# Shaping a minibinder against CheW

A glutamate sits in a loop of the bacterial chemotaxis protein CheW, bringing a negative charge to a site otherwise rich in leucine, isoleucine, valine and threonine. Here an 89-residue helical minibinder is altered against that site, one substitution at a time. Every structure and every effect on binding is computed rather than measured.

Target sequence: MTEQHQFCTFFLNDFFFGIDVCHVQEVIRYQEMTCVPLTPPDICGLMNLRGQIVTTIDLRCRLEMGAFSVKSISELEPEQLPYNVVIRTDNEVVSLLVDDIGDILEFTPDNFEPPPATLKGKLCQVLQGAYKVKDGFLLILDTEKVLEAKGGR

Starting binder: MSIEERLEEVVRELVERFGISEEEAWKEADKLMERLKRYGFGDDVALALRGILAMFYMMSNVEDEEDANIIWERLQDFLKAYEEYVESQ

Folding the sequences together gives this model.
């Protein structure tokens, strides 16, 4: 059996991201959340997912990827709503709100590359690396770095 | 009268109604709050967050979906009151 790594893939703006499936609990459609007043703008709210308390992070906002031109979620048709990529750490379950989901893709470690040199800022800081795909790169997120947060208001 | 007193009344009502440990609900809420601070929740939302987490604990500790829905409804009522309180400041 070839040694291959599987990635749950998804899209934000013009970028194609992946997270190792071992960190992904599930992918679900957008759900209404309990909004907590005065939370930072990159925190959408909290969900009770079958008894688990799940913080939902607006990943586009957290990565500073142009939230200003995105339509309000309330203006979207149900089929256009974003998705939750629910990830697991040792003791926590967190949801990442993303634009759309892709296929699960497999790669051998031999094909792993450093992030493209043109990437700067917050995005560069949260990547483990990249794999080449037909029309660009699959950018592999470091989930721990993504979850690191700056304090609120 | 105070928004904090309202939260305590809601939690006490639910604890009494469903036989859940109030002390344990607050304890678990406080533990989870410490962990959630890494995700950007600030001190200025601590009251609301603590209440949400205590009620989530209570929903996990009832076996009947109807009972969990009752707790959910009380949570929504509290958050509406809390939002109005914050706006009046």
């Amino acid at each position: 059996m070839t040694e291959q790594h599987q990635f749950c893939t998804f899209f934000l703006n013009d970028f194609f991201f992946g997270i190792d499936v071992c960190h992904v609990q599930e992918v679900i459609r957008y759900q209404e959340m309990t909004c907590v007043p005065l939370t930072p703008p990159d925190i959408c709210g909290l969900m009770n997912l079958r008894g688990q308390i799940v913080t939902t992070i607006d990943l586009r906002c957290r990565l500073e990827m142009g939230a200003f031109s995105v339509k309000s979620i309330s203006e979207l048709e149900p089929e256009q709503l974003p998705y939750n990529v629910v990830i697991r750490t040792d003791n926590e379950v967190v949801s990442l709100l993303v634009d759309d989901i892709g296929d699960i893709l497999e790669f051998t470690p031999d094909n792993f590359e450093p992030p493209p040199a043109t990437l700067k800022g917050k995005l560069c800081q949260v990547l483990q690396g990249a794999y080449k795909v037909k029309d660009g790169f699959l950018l592999i997120l470091d989930t721990e770095k993504v979850l690191e947060a700056k304090g609120g208001r | 009268m105070s928004i904090e007193e309202r939260l305590e009344e809601v939690v006490r009502e639910l604890v009494e109604r469903f036989g859940i440990s109030e002390e344990e609900a607050w304890k678990e809420a406080d533990k989870l709050m410490e962990r959630l601070k890494r995700y950007g929740f600030g001190d200025d939302v601590a009251l609301a967050l603590r209440g949400i987490l205590a009620m989530f604990y209570m929903m996990s500790n009832v076996e009947d979906e109807e009972d969990a829905n009752i707790i959910w409804e009380r949570l929504q009522d509290f958050l509406k009151a809390y939002e109005e309180y914050v706006e009046s400041q």

At the start, the binder's R35, R38 and Y39 on helix 2 surround that glutamate, the target's E92. Binder F41, in the following loop, lies among the target's V36, T39, I43, L46 and T55. Helices 3 and 4 cover the target's loop from T34 to T39, and helix 3 also reaches its strand residues N48 and I53. Each new design is compared with the best design so far.

## 1. V45L

V45L is predicted to be deleterious. The binder's valine, on helix 3, rests against the target's L38 and T39, whereas with leucine the complex cannot be modelled with confidence. The longer side chain may crowd this loop, so valine stays.

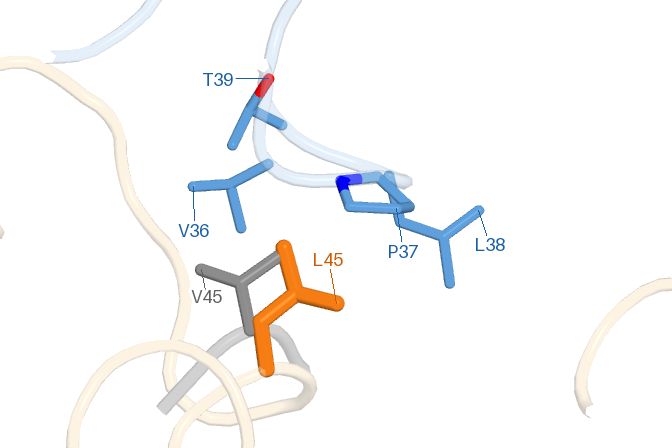
V45L beside target V36, P37, L38 and T39, with the old side chain gray, the new one orange and the target's residues blue. In every panel, a dashed line is a polar contact in that particular model; some don't hold up in repeat predictions, and the text doesn't count them.

## 2. V86L

V86L is computed to be neutral. Either side chain on helix 4 touches the target's L38, so the extra carbon finds no new partner. A backbone hydrogen bond between binder R38 and target A149 disappears at no evident cost. The substitution is not kept.

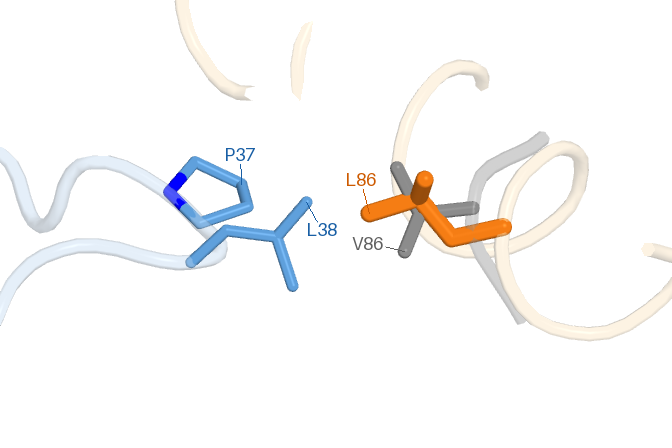
V86L beside target P37 and L38.

## 3. S60N

S60N is predicted to be beneficial. The binder's serine on helix 3 only grazes the target's G51. Asparagine lies against that glycine and hydrogen bonds both to its backbone and to the target's N48. The longer amide apparently reaches polar partners that serine cannot. This becomes the best design so far.

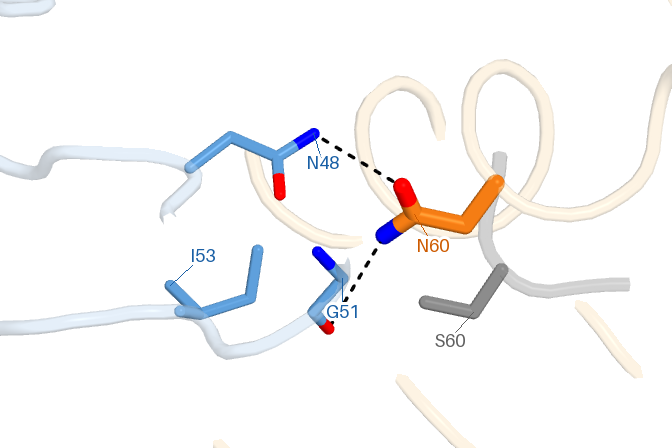
S60N with target N48, G51 and I53.

## 4. F41P

F41P is computed to be strongly unfavorable. The binder's phenylalanine nestles among the target's T39, I43, L46 and T55, and the proline variant yields no reliable placement. Proline removes the aromatic ring and restricts the loop's backbone, and either could be responsible. Phenylalanine stays.

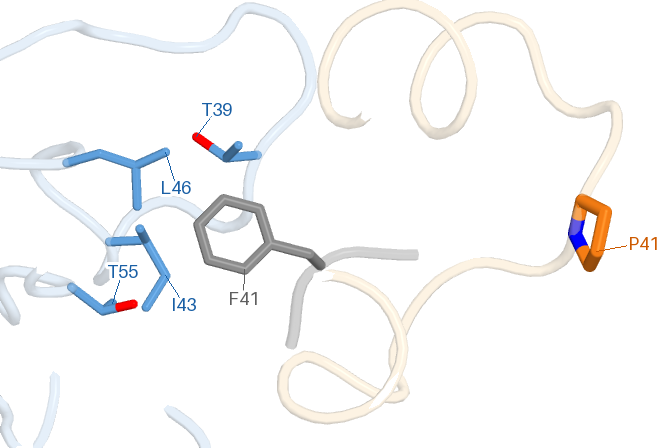
F41P, laid onto the earlier design's pose, with target T39, I43, L46 and T55.

## 5. Y39L

The prediction for Y39L is favorable. The binder's tyrosine on helix 2 touches the target's T55, V94 and L147 and hydrogen bonds to E92. Leucine keeps the nonpolar contacts and leans on E92 without that bond, while its backbone hydrogen bonds to the target's R62. A compact hydrophobic side chain seems to fit this patch better. Y39L is carried forward with S60N.

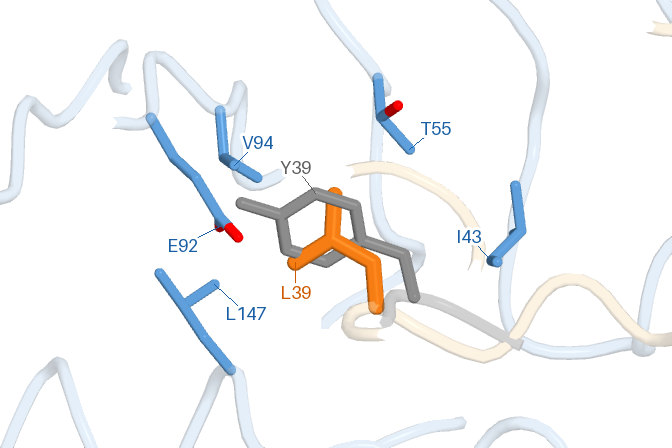
Y39L among target I43, T55, E92, V94 and L147.

## 6. G40Y

G40Y is predicted to be deleterious. The binder's loop glycine only brushes the target's P40, I43 and A149. Tyrosine meets the target's V36, T39, I43 and T55 and hydrogen bonds to T55, while binder R38 gains salt bridges to target E92 and E144.

However, binder L39 loses its hold on target R62 and E92, and binder F56 leaves target N48. The new contacts may come at the price of a displaced loop. Glycine stays.

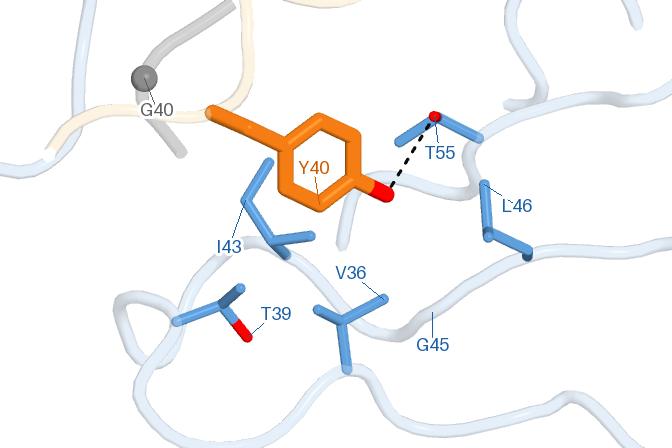
G40Y, with the old binder laid onto the new pose, near target V36, T39, I43, L46 and T55.

## 7. V45S

V45S is computed to be strongly favorable. In the best design so far, the binder's valine touches the target's L38, whereas serine touches T39. Binder F41 gains contact with target V36, and binder R38 forms salt bridges with target E92 and E144, although binder F56 leaves target N48.

Together with the leucine result, this suggests that a smaller side chain lets helix 3 settle against the target's loop. V45S joins S60N and Y39L in the best design so far.

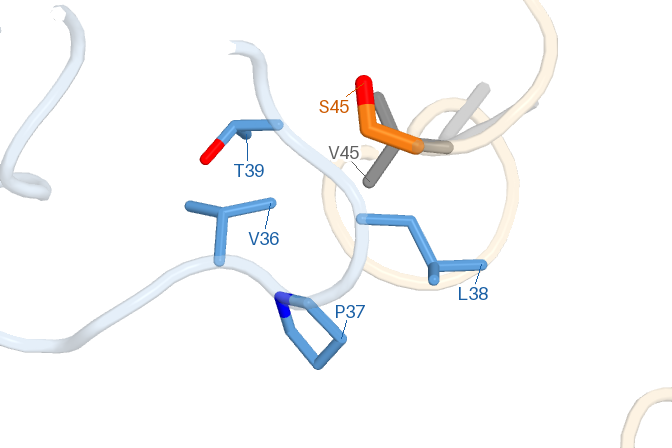
V45S beside target V36, P37, L38 and T39.

## 8. I52D

I52D is predicted to be highly deleterious. The binder's isoleucine on helix 3 covers the target's T34 and V36, while aspartate makes no lasting contact. The interface shifts: binder L32, A48 and F56 lose contacts, and binder M59 and E65 find new ones around target R50, G51 and I53. A charged group is probably a poor replacement on this largely nonpolar surface. Isoleucine stays.

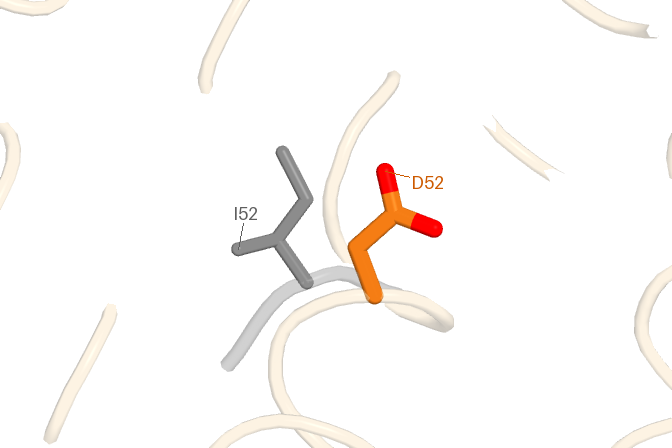
I52D, with the old binder laid onto the new pose and no target residue near enough to draw.

## 9. L39N

L39N comes out as unfavorable in the prediction. Asparagine hydrogen bonds to the target's T55 and E92 and keeps the backbone bond to R62, but gives up leucine's contacts with V94 and L147. Nearby, binder R35 loses its bond to target N91, and binder R38 its links to target E144 and A149. The added hydrogen bonds apparently do not repay the lost hydrophobic contact, and leucine is retained.

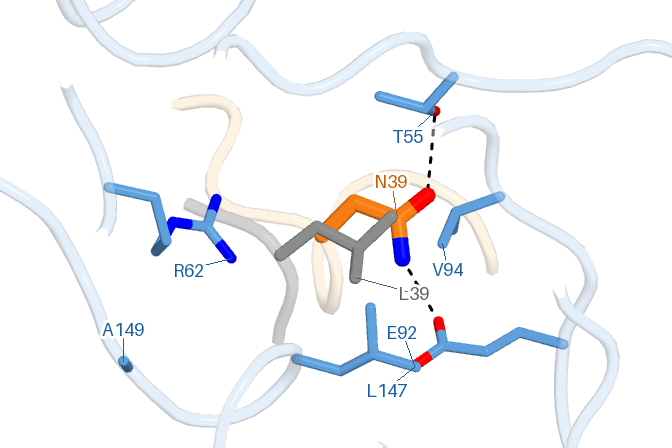
L39N among target T55, R62, E92, V94 and L147.

## 10. G40M

G40M is computed to be strongly unfavorable. Methionine finds no stable partner in place of glycine's faint contacts. The backbone hydrogen bonds from binder R38 to target A149 and from binder L39 to target R62 both disappear. Tyrosine also cost the R62 bond, so this loop may need glycine's small size or backbone freedom. The design is set aside.

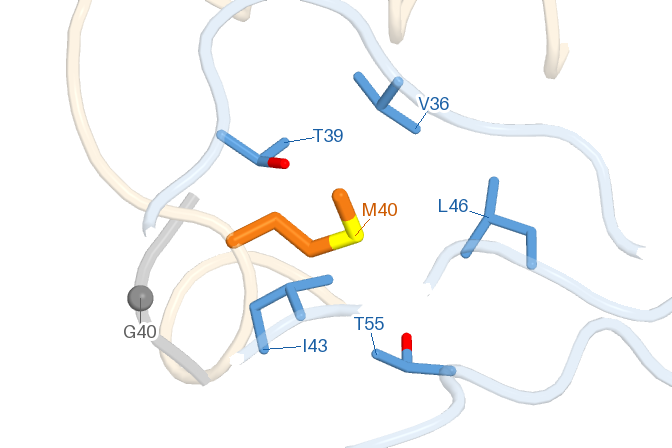
G40M, with the old binder laid onto the new pose, near target V36, T39, I43, L46 and T55.

## 11. F41P

F41P, now made in a binder that also carries Y39L and V45S, is again predicted to be highly deleterious. Phenylalanine here touches the target's V36, T39, I43 and T55, and with proline the binder's position is once more uncertain. The neighboring substitutions do not make up for it, and phenylalanine stays.

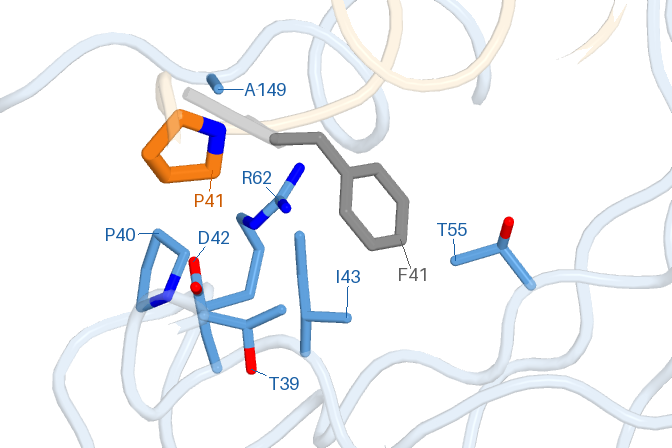
F41P, laid onto the earlier design's pose, near target T39, P40, I43, T55 and R62.

## 12. E73N

E73N is predicted to be neutral. Neither glutamate nor asparagine at this helix 4 position keeps any contact with the target, which plausibly explains why removing the charge matters so little. The substitution is not carried forward.

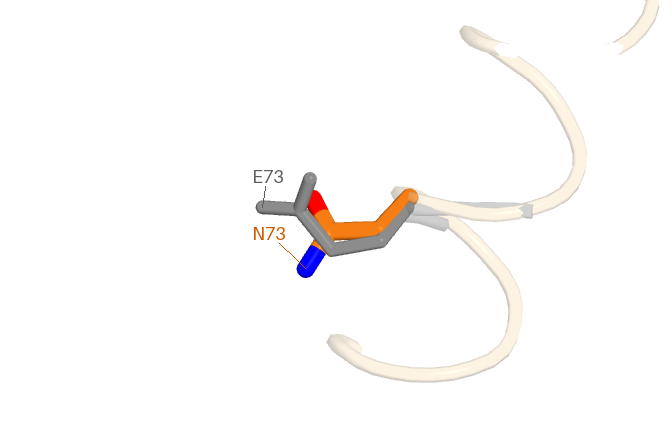
E73N, with no target residue near enough to draw.

## 13. L79Y

For L79Y, the computed effect is strongly unfavorable. Both leucine and tyrosine on helix 4 touch the target's P37, but binder F56 loses contact with target T34. The bulky ring may disturb how helices 3 and 4 sit together, though the contacts alone do not explain so large an effect. Leucine stays.

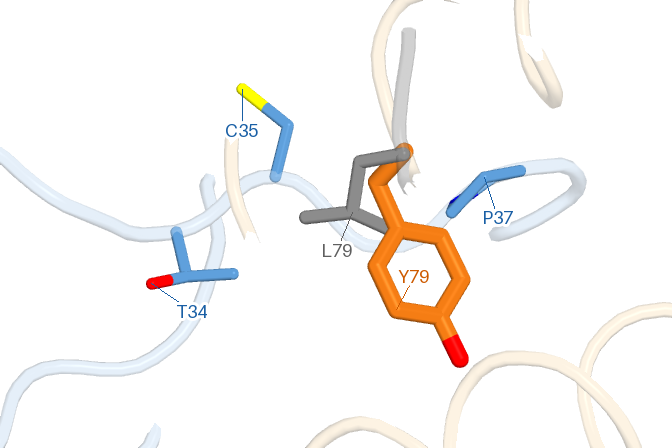
L79Y beside target T34, C35 and P37.

## 14. F41Y

F41Y is computed to be neutral. Tyrosine keeps the ring's contacts with the target's V36, T39, I43 and T55 and adds a hydrogen bond to T55. The aromatic ring seems to be what counts, and the hydroxyl's bond may only offset the cost of taking it out of water. The best design so far keeps phenylalanine.

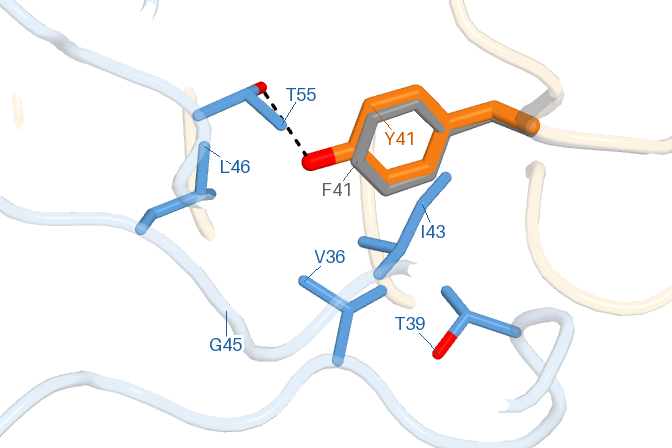
F41Y among target V36, T39, I43, L46 and T55.

## 15. L79F

L79F is predicted to be deleterious. Phenylalanine loses leucine's contact with the target's P37, although binder F56 gains one with target N48. Since both aromatic replacements fare worse, ring shape or bulk is a likelier problem than tyrosine's hydroxyl alone. Leucine is retained.

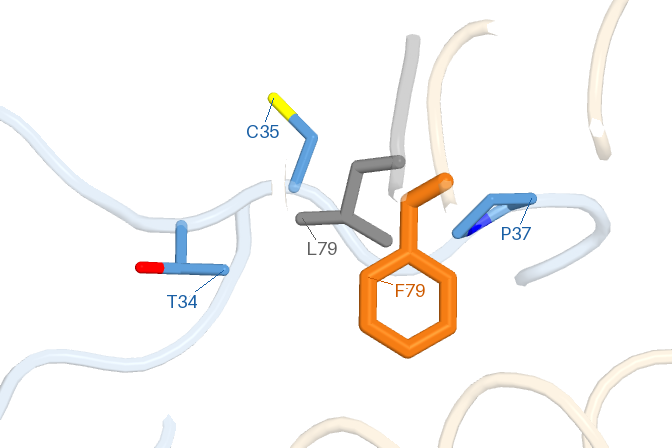
L79F beside target T34, C35 and P37.

## 16. L53V

L53V is computed to be highly unfavorable. Valine on helix 3 still touches the target's I53, as leucine does, but its neighbors rearrange. Binder L49 and I52 meet target L46, binder F56 trades target T34 for N48, and binder R38 loses its salt bridge to target E144. Valine is shorter and less suited to a helix, so it may alter how helix 3 is seated. Leucine stays.

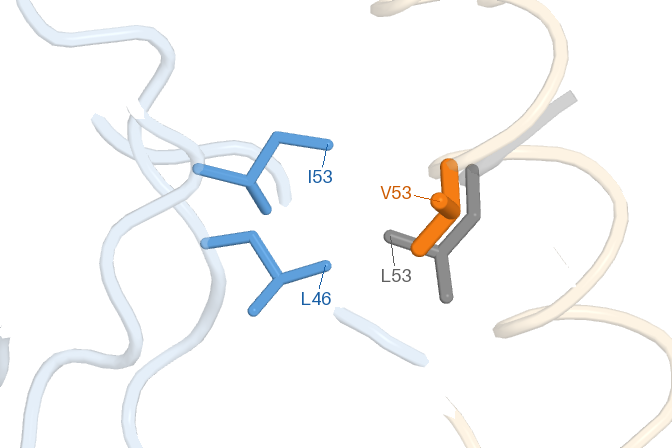
L53V with target L46 and I53.

## 17. L39E

The prediction marks L39E as unfavorable. Glutamate hydrogen bonds to the target's T55 and still touches V94, but loses leucine's links to L147 and R62 and puts a negative charge beside E92. Binder R38 also loses its salt bridges to target E92 and E144 and its backbone bond to A149. Repulsion probably contributes, but uncharged asparagine also fared worse, which points to a shared loss of hydrophobic contact. Leucine is kept.

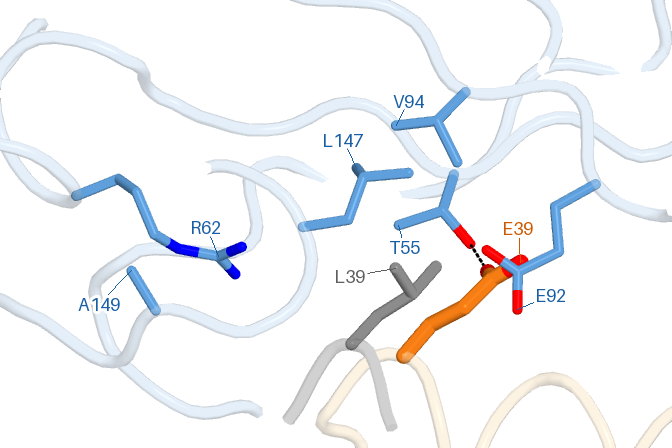
L39E among target T55, R62, E92, V94 and L147.

## 18. F41V

F41V is predicted to be strongly deleterious. Where phenylalanine spans the target's V36, T39, I43 and T55, valine reaches only I43. Binder L36 now touches target T55, but binder R38 loses target E144 and binder L79 loses target P37. Hydrophobicity alone appears insufficient without the breadth of a ring. The substitution is dropped.

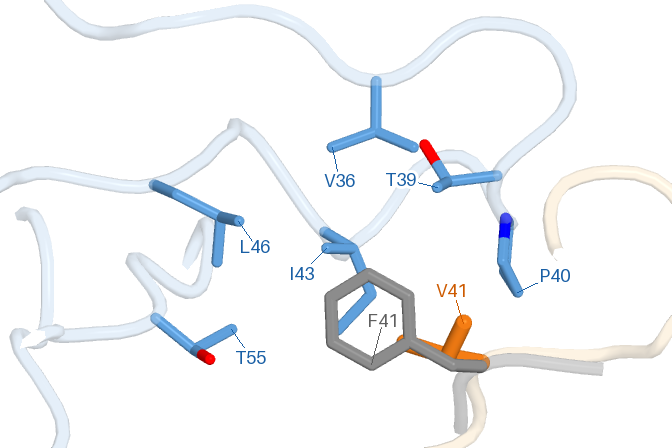
F41V among target V36, T39, I43, L46 and T55.

## The resulting design

The best design overall is design 7, which carries Y39L+V45S+S60N. It is predicted to bind far better than the starting binder, and its interface is modelled with confidence.

Final binder: MSIEERLEEVVRELVERFGISEEEAWKEADKLMERLKRLGFGDDSALALRGILAMFYMMNNVEDEEDANIIWERLQDFLKAYEEYVESQ

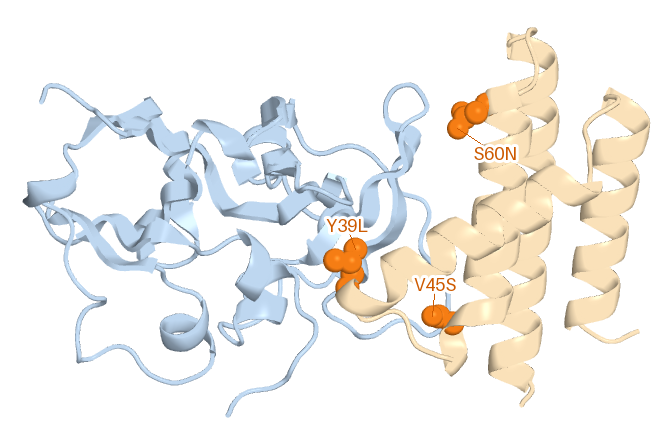
The whole final complex, with the target pale blue, the binder pale orange and the side chains that differ from the start as orange spheres.

## What CheW wants from a binder

The predictions favor a hydrophobic center with well-placed polar groups at its edges. Binder position 41 needs an aromatic ring, phenylalanine or tyrosine, against the target's V36, T39, I43 and T55. Position 39 does best with leucine against the target's V94 and L147. Binder I52 covers target T34 and V36, binder L53 meets target I53, and binder L79 suits target P37.

Small residues are favored near the binder's loop, with glycine at 40 and serine at 45. At the edges, asparagine at binder position 60 hydrogen bonds to the target's N48 and G51. Binder R38 pairs with target E92 and E144, and binder R35 bonds to the backbone of target N91, though neither arginine is tested by substitution.

The predictions argue against added bulk at binder positions 40 and 45, aromatic rings at 79, proline or valine at 41, valine at 53, aspartate at 52, and asparagine or glutamate at 39. An extra hydrogen bond is not expected to help when it comes at the expense of the hydrophobic fit.